# Designing a minibinder for a proline-rich, acid-edged surface

Prolines offer a binder small, greasy rings and no backbone NH to hydrogen-bond with, while acidic side chains are costly to bury without a partner. The site considered here, on an ASCH domain-containing protein from leotiomyceta, had both, spread over a helix and the loops around it.

Target sequence: MSEIDPASPHIVAFMAKASAELNIPLPPPMDVTAFGDNPALKDDLLDLLLQGKKTSTTTWPIPETLHWGVDDLSVILNGKDEPKAIIKTTSFERCKFRDVREEFALAEGEGNYQEWRDGHKRYFERSEDSKRFSEDVEVLCEWFEVVYPQITRE

Starting minibinder, 69 residues: MESFRLDLSDEENEEEQIAKLIKFLRDELGFSDDEIEGVVEYVLNVYPTPEFIKRYRERREKLRGESSQ

Computed backbone of the complex, before any changes:
């Protein structure tokens, strides 16, 4: 199930449903993913997104090949790998972790700046990636907006 | 549980791919005929030819190179 992509029939059905509800023929998503590394965290971060509190995300290590860019759509999965939201990427920025701006960190919806820093350090440090995390590593800072479901009150 | 991926890379197989999609939507996801019709219409208008999808994927690789700067 780790290889869910735009050709997966669940994703096709979700895009069709979203397109019909929005009355817009949405283009194919360029990425299908989740925020977080375990089912409970994925559900929590998705909930922040659905509340309109999360409009950014930080990635480390930066993938060698990015499947999406500015203006591309991504489908966001819950902890059970079910599609629940569609986002559109509005900008990317690469910077060292120590240089991530407070405005960006707050847009992740996970608390104040220090809480964001502490939480992301713990998250990245538990990675089984061969690279070691430090304040000097380059991270990918992504801003996005939620396309579906519509969040009109947040 | 049978699974598949919609493969529109070969325009000659489009009818077969749509038939597989319909079977999956009905048998695995329990969609009604009306829901299936909506999905098929979306696929035919948005996921057009396999060649277009291939070129679309190639363009997003180029855009990522530019946007990451």
């Amino acid at each position: 199930m780790s290889e869910i992509d735009p050709a997966s029939p669940h994703i096709v059905a979700f895009m069709a449903k979203a397109s019909a509800e929005l009355n817009i023929p949405l283009p194919p998503p360029m990425d299908v993913t989740a925020f977080g590394d375990n089912p409970a965290l994925k559900d929590d971060l998705l909930d922040l997104l659905l509340q309109g509190k999360k409009t950014s995300t930080t990635t480390w290590p930066i993938p060698e090949t990015l499947h999406w860019g500015v203006d591309d759509l991504s489908v966001i999965l819950n902890g059970k790998d079910e599609p629940k939201a569609i986002i559109k990427t509005t900008s990317f920025e690469r910077c060292k972790f120590r240089d991530v701006r407070e405005e960006f960190a707050l847009a992740e919806g996970e608390g104040n700046y220090q809480e964001w820093r502490d939480g992301h350090k713990r998250y990245f440090e538990r990675s089984e990636d061969s690279k070691r995390f430090s304040e000097d590593v380059e991270v990918l800072c992504e801003w996005f907006e939620v396309v579906y479901p519509q969040i009109t009150r947040e | 549980m049978e699974s598949f991926r919609l493969d529109l890379s070969d325009e000659e197989n489009e009818e077969e791919q749509i038939a597989k999609l319909i079977k999956f939507l009905r048998d695995e996801l329990g969609f009604s005929d009306d829901e299936i019709e909506g999905v098929v219409e979306y696929v035919l208008n948005v996921y057009p030819t396999p060649e277009f999808i291939k070129r679309y994927r190639e363009r997003r690789e180029k855009l990522r190179g530019e946007s990451s700067q």

The structures, and every verdict on whether binding rose, fell or held, came from computation rather than measurement. Each round made a pair of substitutions in the working design, the best binder so far, and only an improvement replaced it.

## The proline stretch and the acidic tail

Round 1 tried I22R and V46M. Binder I22 had no steady target contact, and V46, in helix 2, only grazed the target's P25 to P28 stretch. Predicted binding held steady, so the starting design stayed. M46 packed on target P27 and R22 found no partner, while binder Y47 traded target P28 for A7. The contacts seem to have been reshuffled without net benefit.

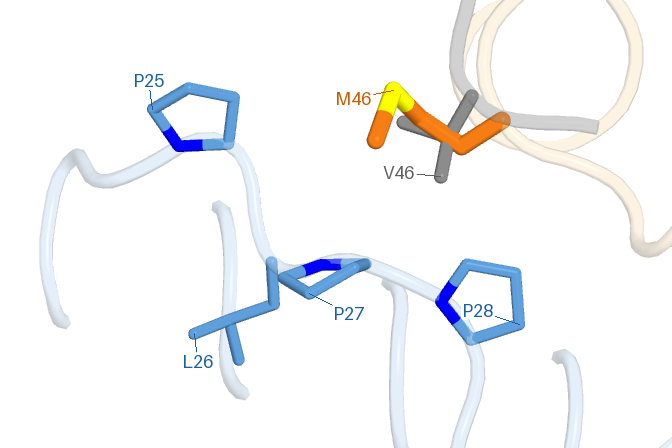
V46M beside target P25 to P28, with the old side chain gray, the new one orange and target residues blue. The close-ups each come from a single predicted structure, whose polar contacts are dashed; only those that persist from model to model count as bonds in the text.

Round 2 paired R5V with E61A. Binder R5 lay along the target's N-terminal tail, forming a salt bridge with D5 and hydrogen bonds with S8 and the E3 backbone; E61 had no steady contact. The computed outcome was no real change, and neither was kept. The pose shifted and V5 still packed on target D5 and A7, suggesting that arginine's polar contacts were dispensable at this stage.

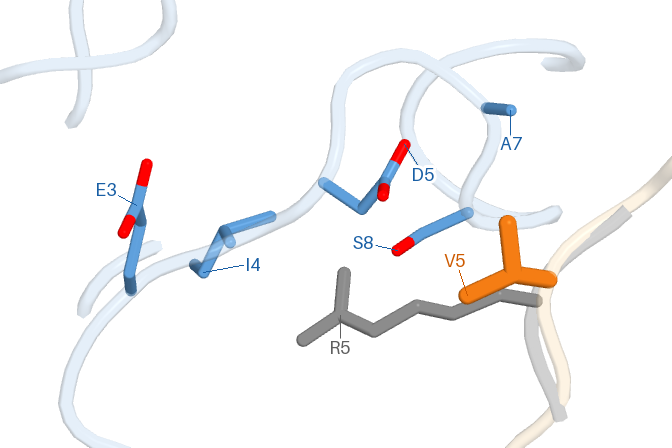
R5V near target E3, I4, D5, A7 and S8.

Round 3 combined V46A, at the residue skimming the target's prolines, with P48R, at a loop position without steady contact. Predicted affinity improved greatly, and both entered the working design. The binder shifted: A46 packed on target P28, while binder R55 gained packing on target M30 and a salt bridge with D72. R48 found no steady partner. A smaller side chain or the loss of a rigid proline may have let the binder reseat, but the two effects could not be separated.

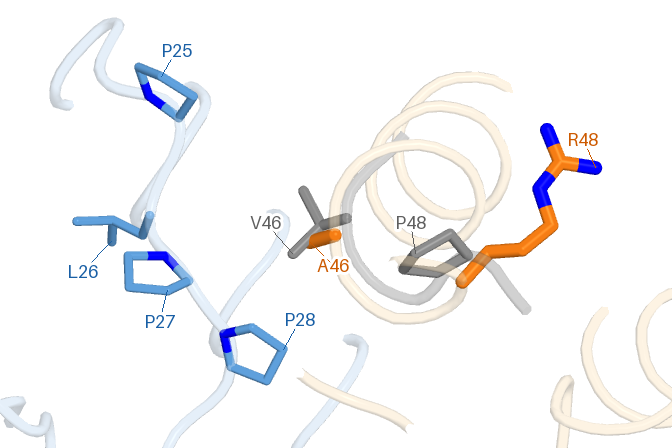
V46A and P48R with target P25 to P28.

Round 4 brought A46M and K62R. Binder A46 rested on target P28, and K62, in helix 3, on target T65. The model suggested higher affinity than before, and both were carried forward. M46 spanned target P25, P27 and P28, R62 added H67, and binder Y47 and F52 settled on target P6. Flexible, nonpolar methionine suits a row of proline rings. It had brought no gain alongside I22R in round 1, so any benefit probably depended on the new pose or the accompanying substitutions.

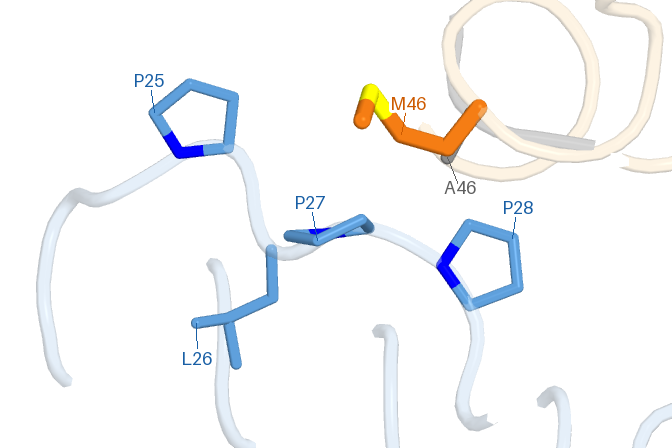
A46M against target P25 to P28.

## The binder's aromatic side chains

Round 5 tested R5A and F52I. Binder R5 now formed salt bridges with target E3 and D5, while F52 lay against target P6, P28 and M30. Once these were introduced, the modelled interaction weakened sharply, and they were dropped. A5 kept only packing on target D5 and A7, and I52 reached only P28. Since valine had been tolerated at position 5, the lost ring was the likelier cause, although that earlier test involved a different pose.

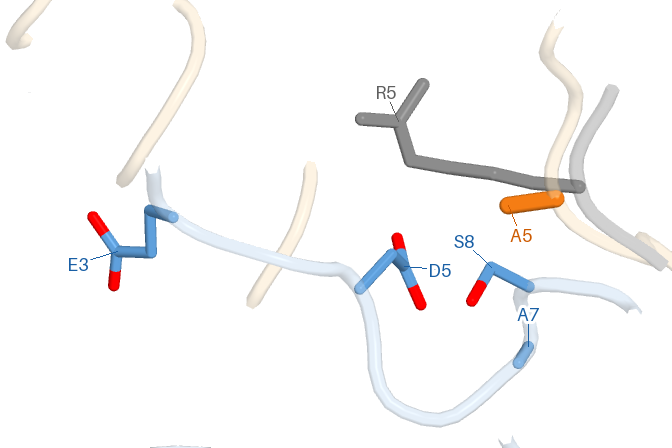
R5A near target E3, D5, A7 and S8.

Round 6 made F24L and Y42R. Binder F24 packed on target P9 and H10. Y42 covered M15, A16 and S19 on the target helix and hydrogen-bonded to the L26 backbone. Predicted binding deteriorated severely, and the pair was rejected. No reliable pose emerged, so there were no new contacts to read. Putting a charge on this largely nonpolar patch was plausibly costly, though the loss of the F24 ring may have contributed.

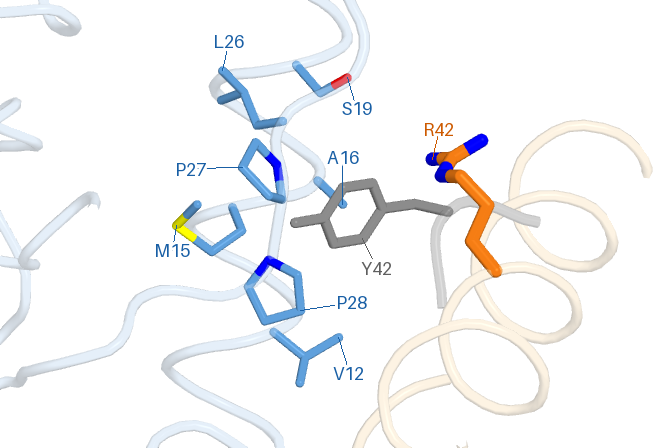
Y42R with target V12, M15, A16, S19 and L26 to P28.

Round 7 introduced Y47A and R60N. Binder Y47 packed on target P6, V12 and P28 and hydrogen-bonded to the P6 backbone, whereas R60 merely brushed target D5. The computed result was a large loss, and neither stayed. Both new residues lacked steady contacts. The tyrosine probably mattered more, since it had tied the target's tail, helix and proline stretch together across a distance that alanine cannot span.

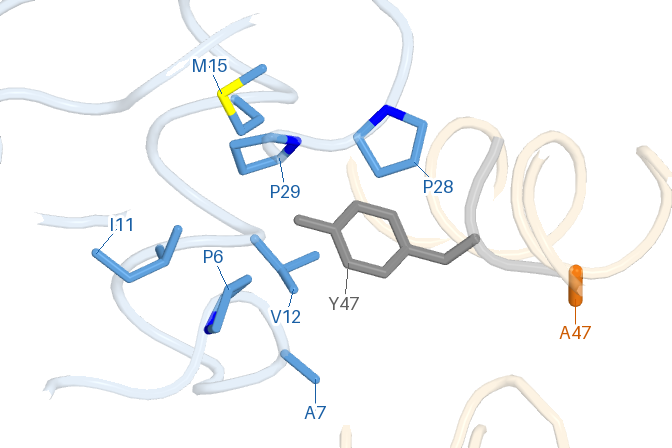
Y47A among target P6, A7, I11, V12, M15, P28 and P29.

## Helix 3 and the target's aspartates

Round 8 tried R55Q and R59K. Binder R55 packed on target M30 and paired with D72. R59 paired with target D31, hydrogen-bonded to the M30 backbone and packed on P6 and H67. Predicted affinity fell far below that of the working design, which stood. Q55 kept M30 but lost the salt bridge; K59 retained its polar contacts but lost P6. The missing charge pair and arginine's broad packing surface could both have mattered.

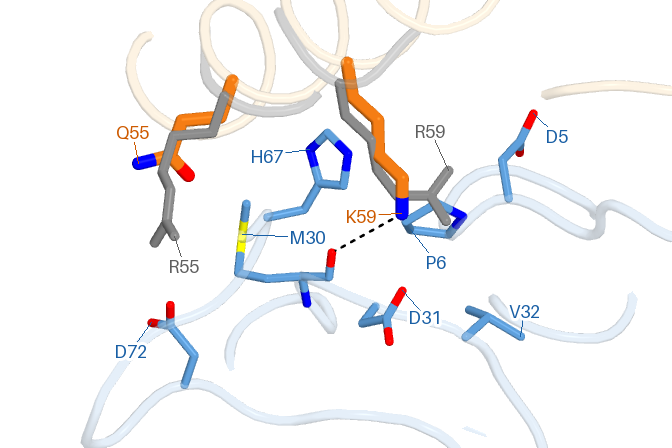
R55Q and R59K with target D5, P6, M30, D31, V32, H67 and D72.

Round 9 reversed charges with R5E and R59E, at the binder arginines paired with target E3 and D5, and with D31, respectively. The model put affinity much lower, and both were discarded. E5 had no steady contact, E59 held only target H67, and the backbone hydrogen bond between binder L6 and target A7 disappeared. Repulsion between the new carboxylates and the target's own was a natural explanation.

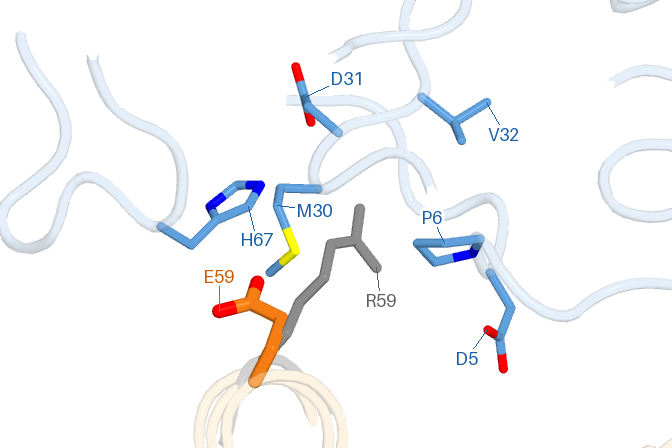
R59E near target D5, P6, M30, D31, V32 and H67.

Round 10 combined M46V and R55K. Binder M46 covered target P25, P27 and P28, and R55 engaged target M30 and D72. With these in place, the predicted interaction weakened greatly, so the working design was unchanged. V46 no longer reached P25, and K55 missed D72 despite its positive charge. Both replacements for R55 had now lost that salt bridge, hinting that arginine's reach was needed, although neither was tested alone.

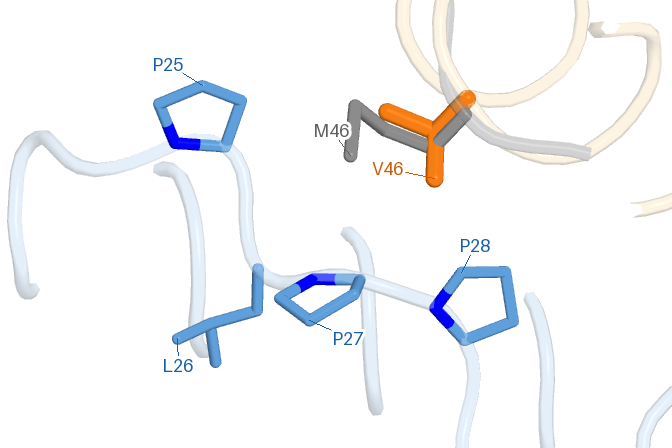
M46V beside target P25 to P28.

## The N-terminal loop and helix 1

Round 11 paired L6F with L25N. Binder L6 made a backbone hydrogen bond with target A7 and packed on V12, while binder L25 just brushed target A13. Computed binding dropped steeply, and the pair was set aside. F6 lay on target P9 instead, with the hydrogen bond gone, and N25 remained marginal. The bulkier ring may have displaced the loop, or the polar asparagine may have unsettled helix 1.

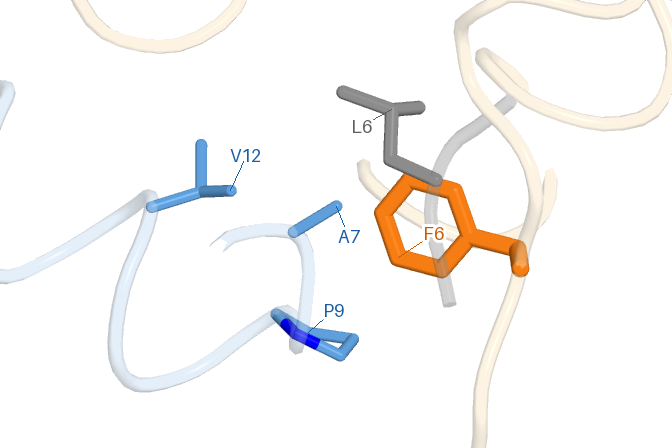
L6F with target A7, P9 and V12.

Round 12 tested R5Y and F24L. Binder R5 engaged target E3, D5 and A7, and F24 sat on target P9 and H10. The predicted outcome was a loss, and neither was adopted. Y5 made no steady contact, and L24 kept P9 but not H10. Either could have been responsible. F24L had given a usable pose this time, which pointed toward Y42R as the more disruptive change in round 6.

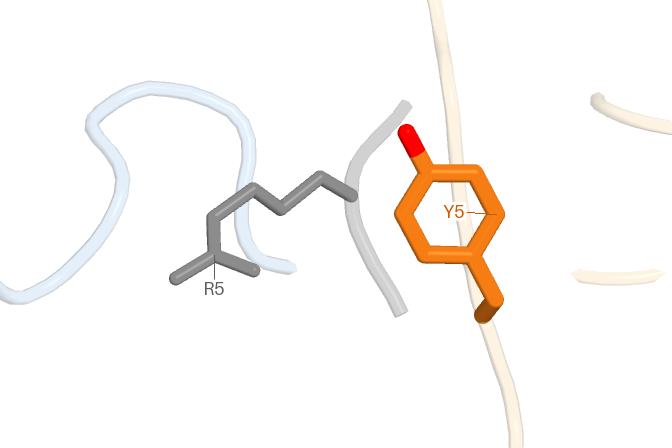
R5Y, with the old binder overlaid on the new pose and no target residue near enough to draw.

Round 13 made F4A and L6E, at the binder residues holding target P9, and A7 and V12, respectively. Modelled affinity diminished, and these too were left behind. Neither new residue kept a steady contact, and binder R5 lost its hydrogen bond to target E3. The loop seemed to rely on nonpolar side chains to hold it against the start of the target helix.

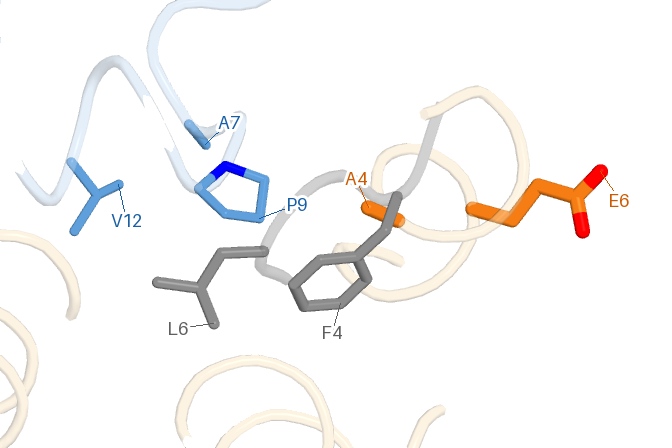
F4A and L6E near target A7, P9 and V12.

Round 14 introduced L29F and L63F. Binder L29 only skimmed target A13, and L63 packed on target H67. The model suggested lower affinity, so both leucines stayed. F29 gained target P9, H10 and A13, but F63 lost H67, and binder F52 and Y56 came away from target P6. Extra packing at one edge may have been paid for in the center.

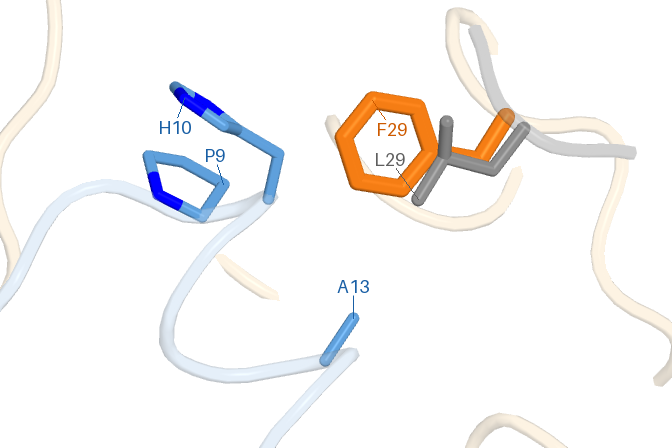
L29F against target P9, H10 and A13.

## Helix 2 and the rim of the site

Round 15 tried V43A and N45K. Binder V43 had only glancing contact with target V12, and N45 had no steady partner. Once they were introduced, the predicted interaction strengthened, and both joined the working design. A43 and K45 merely brushed target V12 and P25, respectively, but binder V39 gained V12 and A13, and L29 gained target H10. The smaller alanine may have let the helices sit closer, though lysine's share was unknown.

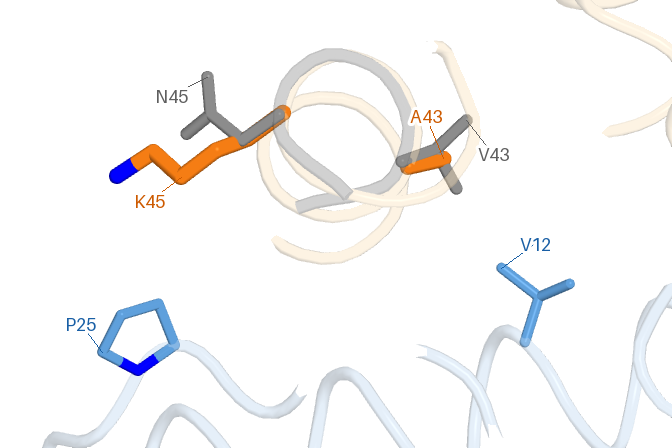
V43A and N45K with target V12 and P25.

Round 16 combined L29D and R62L. Binder L29 packed on target H10, and R62 on target T65. Computed binding stayed about level, and the pair was not kept. D29 had no steady contact, while L62 packed on target T65 and H67. Position 62 apparently did not need a charge, and the contact at 29 looked expendable, unless a gain and a loss had cancelled.

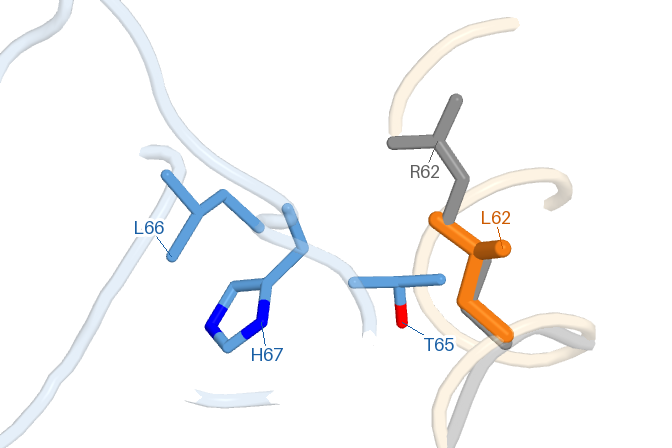
R62L beside target T65, L66 and H67.

Round 17 brought F4Y and L6P. Binder F4 rested on target P9, and L6 held target A7 and V12. The predicted outcome was a heavy loss, and both were rejected. Y4 kept P9 and added a hydrogen bond with target S8, but the binder's new proline only packed on A7, and R5 lost its salt bridge with target D5. Proline has no backbone NH to donate, which may explain the missing hydrogen bond to A7.

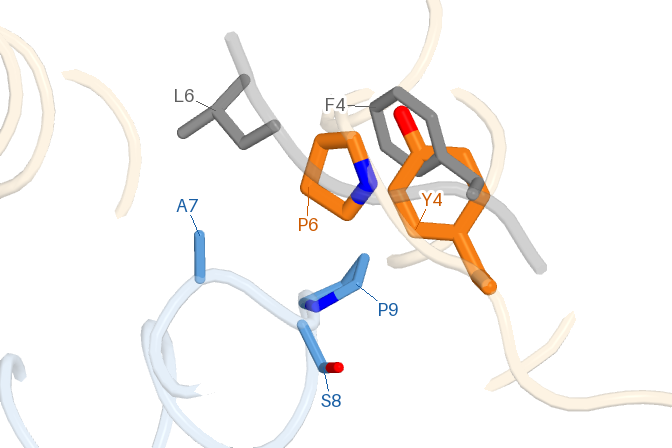
F4Y and L6P with target A7, S8 and P9, the old binder overlaid on the new pose.

Round 18 tested M46Y and E66Y. Binder M46 lay across target P25, P27 and P28, and E66 hydrogen-bonded to target T65. Predicted affinity was essentially retained, leaving the working design in place. Y46 covered the same prolines, and Y66 had no steady contact. An aromatic ring evidently could stand in for methionine, and the T65 hydrogen bond seemed to count for little.

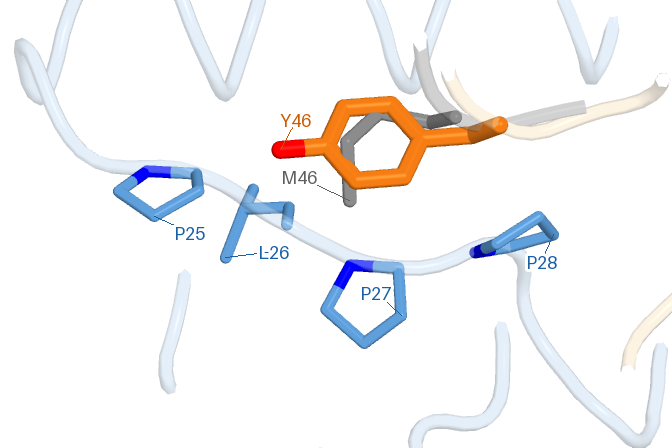
M46Y against target P25 to P28.

## What this target wants from a binder

The best design came from round 15 and carried V43A, N45K, V46M, P48R and K62R. Its modelled interface was confident, and its predicted binding was far better than at the start.

Final sequence: MESFRLDLSDEENEEEQIAKLIKFLRDELGFSDDEIEGVVEYALKMYRTPEFIKRYRERRERLRGESSQ

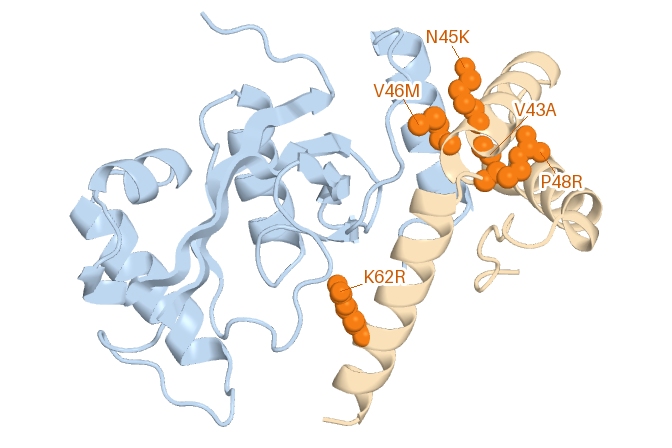
The final complex, with the target pale blue, the binder pale orange and side chains that differ from the start as orange spheres.

With substitutions always paired, assignments to single residues remain inferences. The predictions favor an aromatic center, with binder Y42 on the target helix and Y47 and F52 between target P6 and P28. Beside it, they favor methionine or tyrosine at binder position 46 over the proline stretch, and a small residue at 43. They also favor arginines at binder 55 and 59, facing target D72 and D31, and nonpolar F4, L6 and F24 around target P9, H10 and V12, with the L6 backbone bonded to target A7.

The predictions argue against shrinking the central rings, placing a charge at binder 42, putting acids at 5 or 59, or replacing the paired arginines, even with lysine. Every replacement of L6 accompanied a predicted loss. Binder positions 62 and 66 looked more forgiving, but added bulk at 29 and 63 did not pay.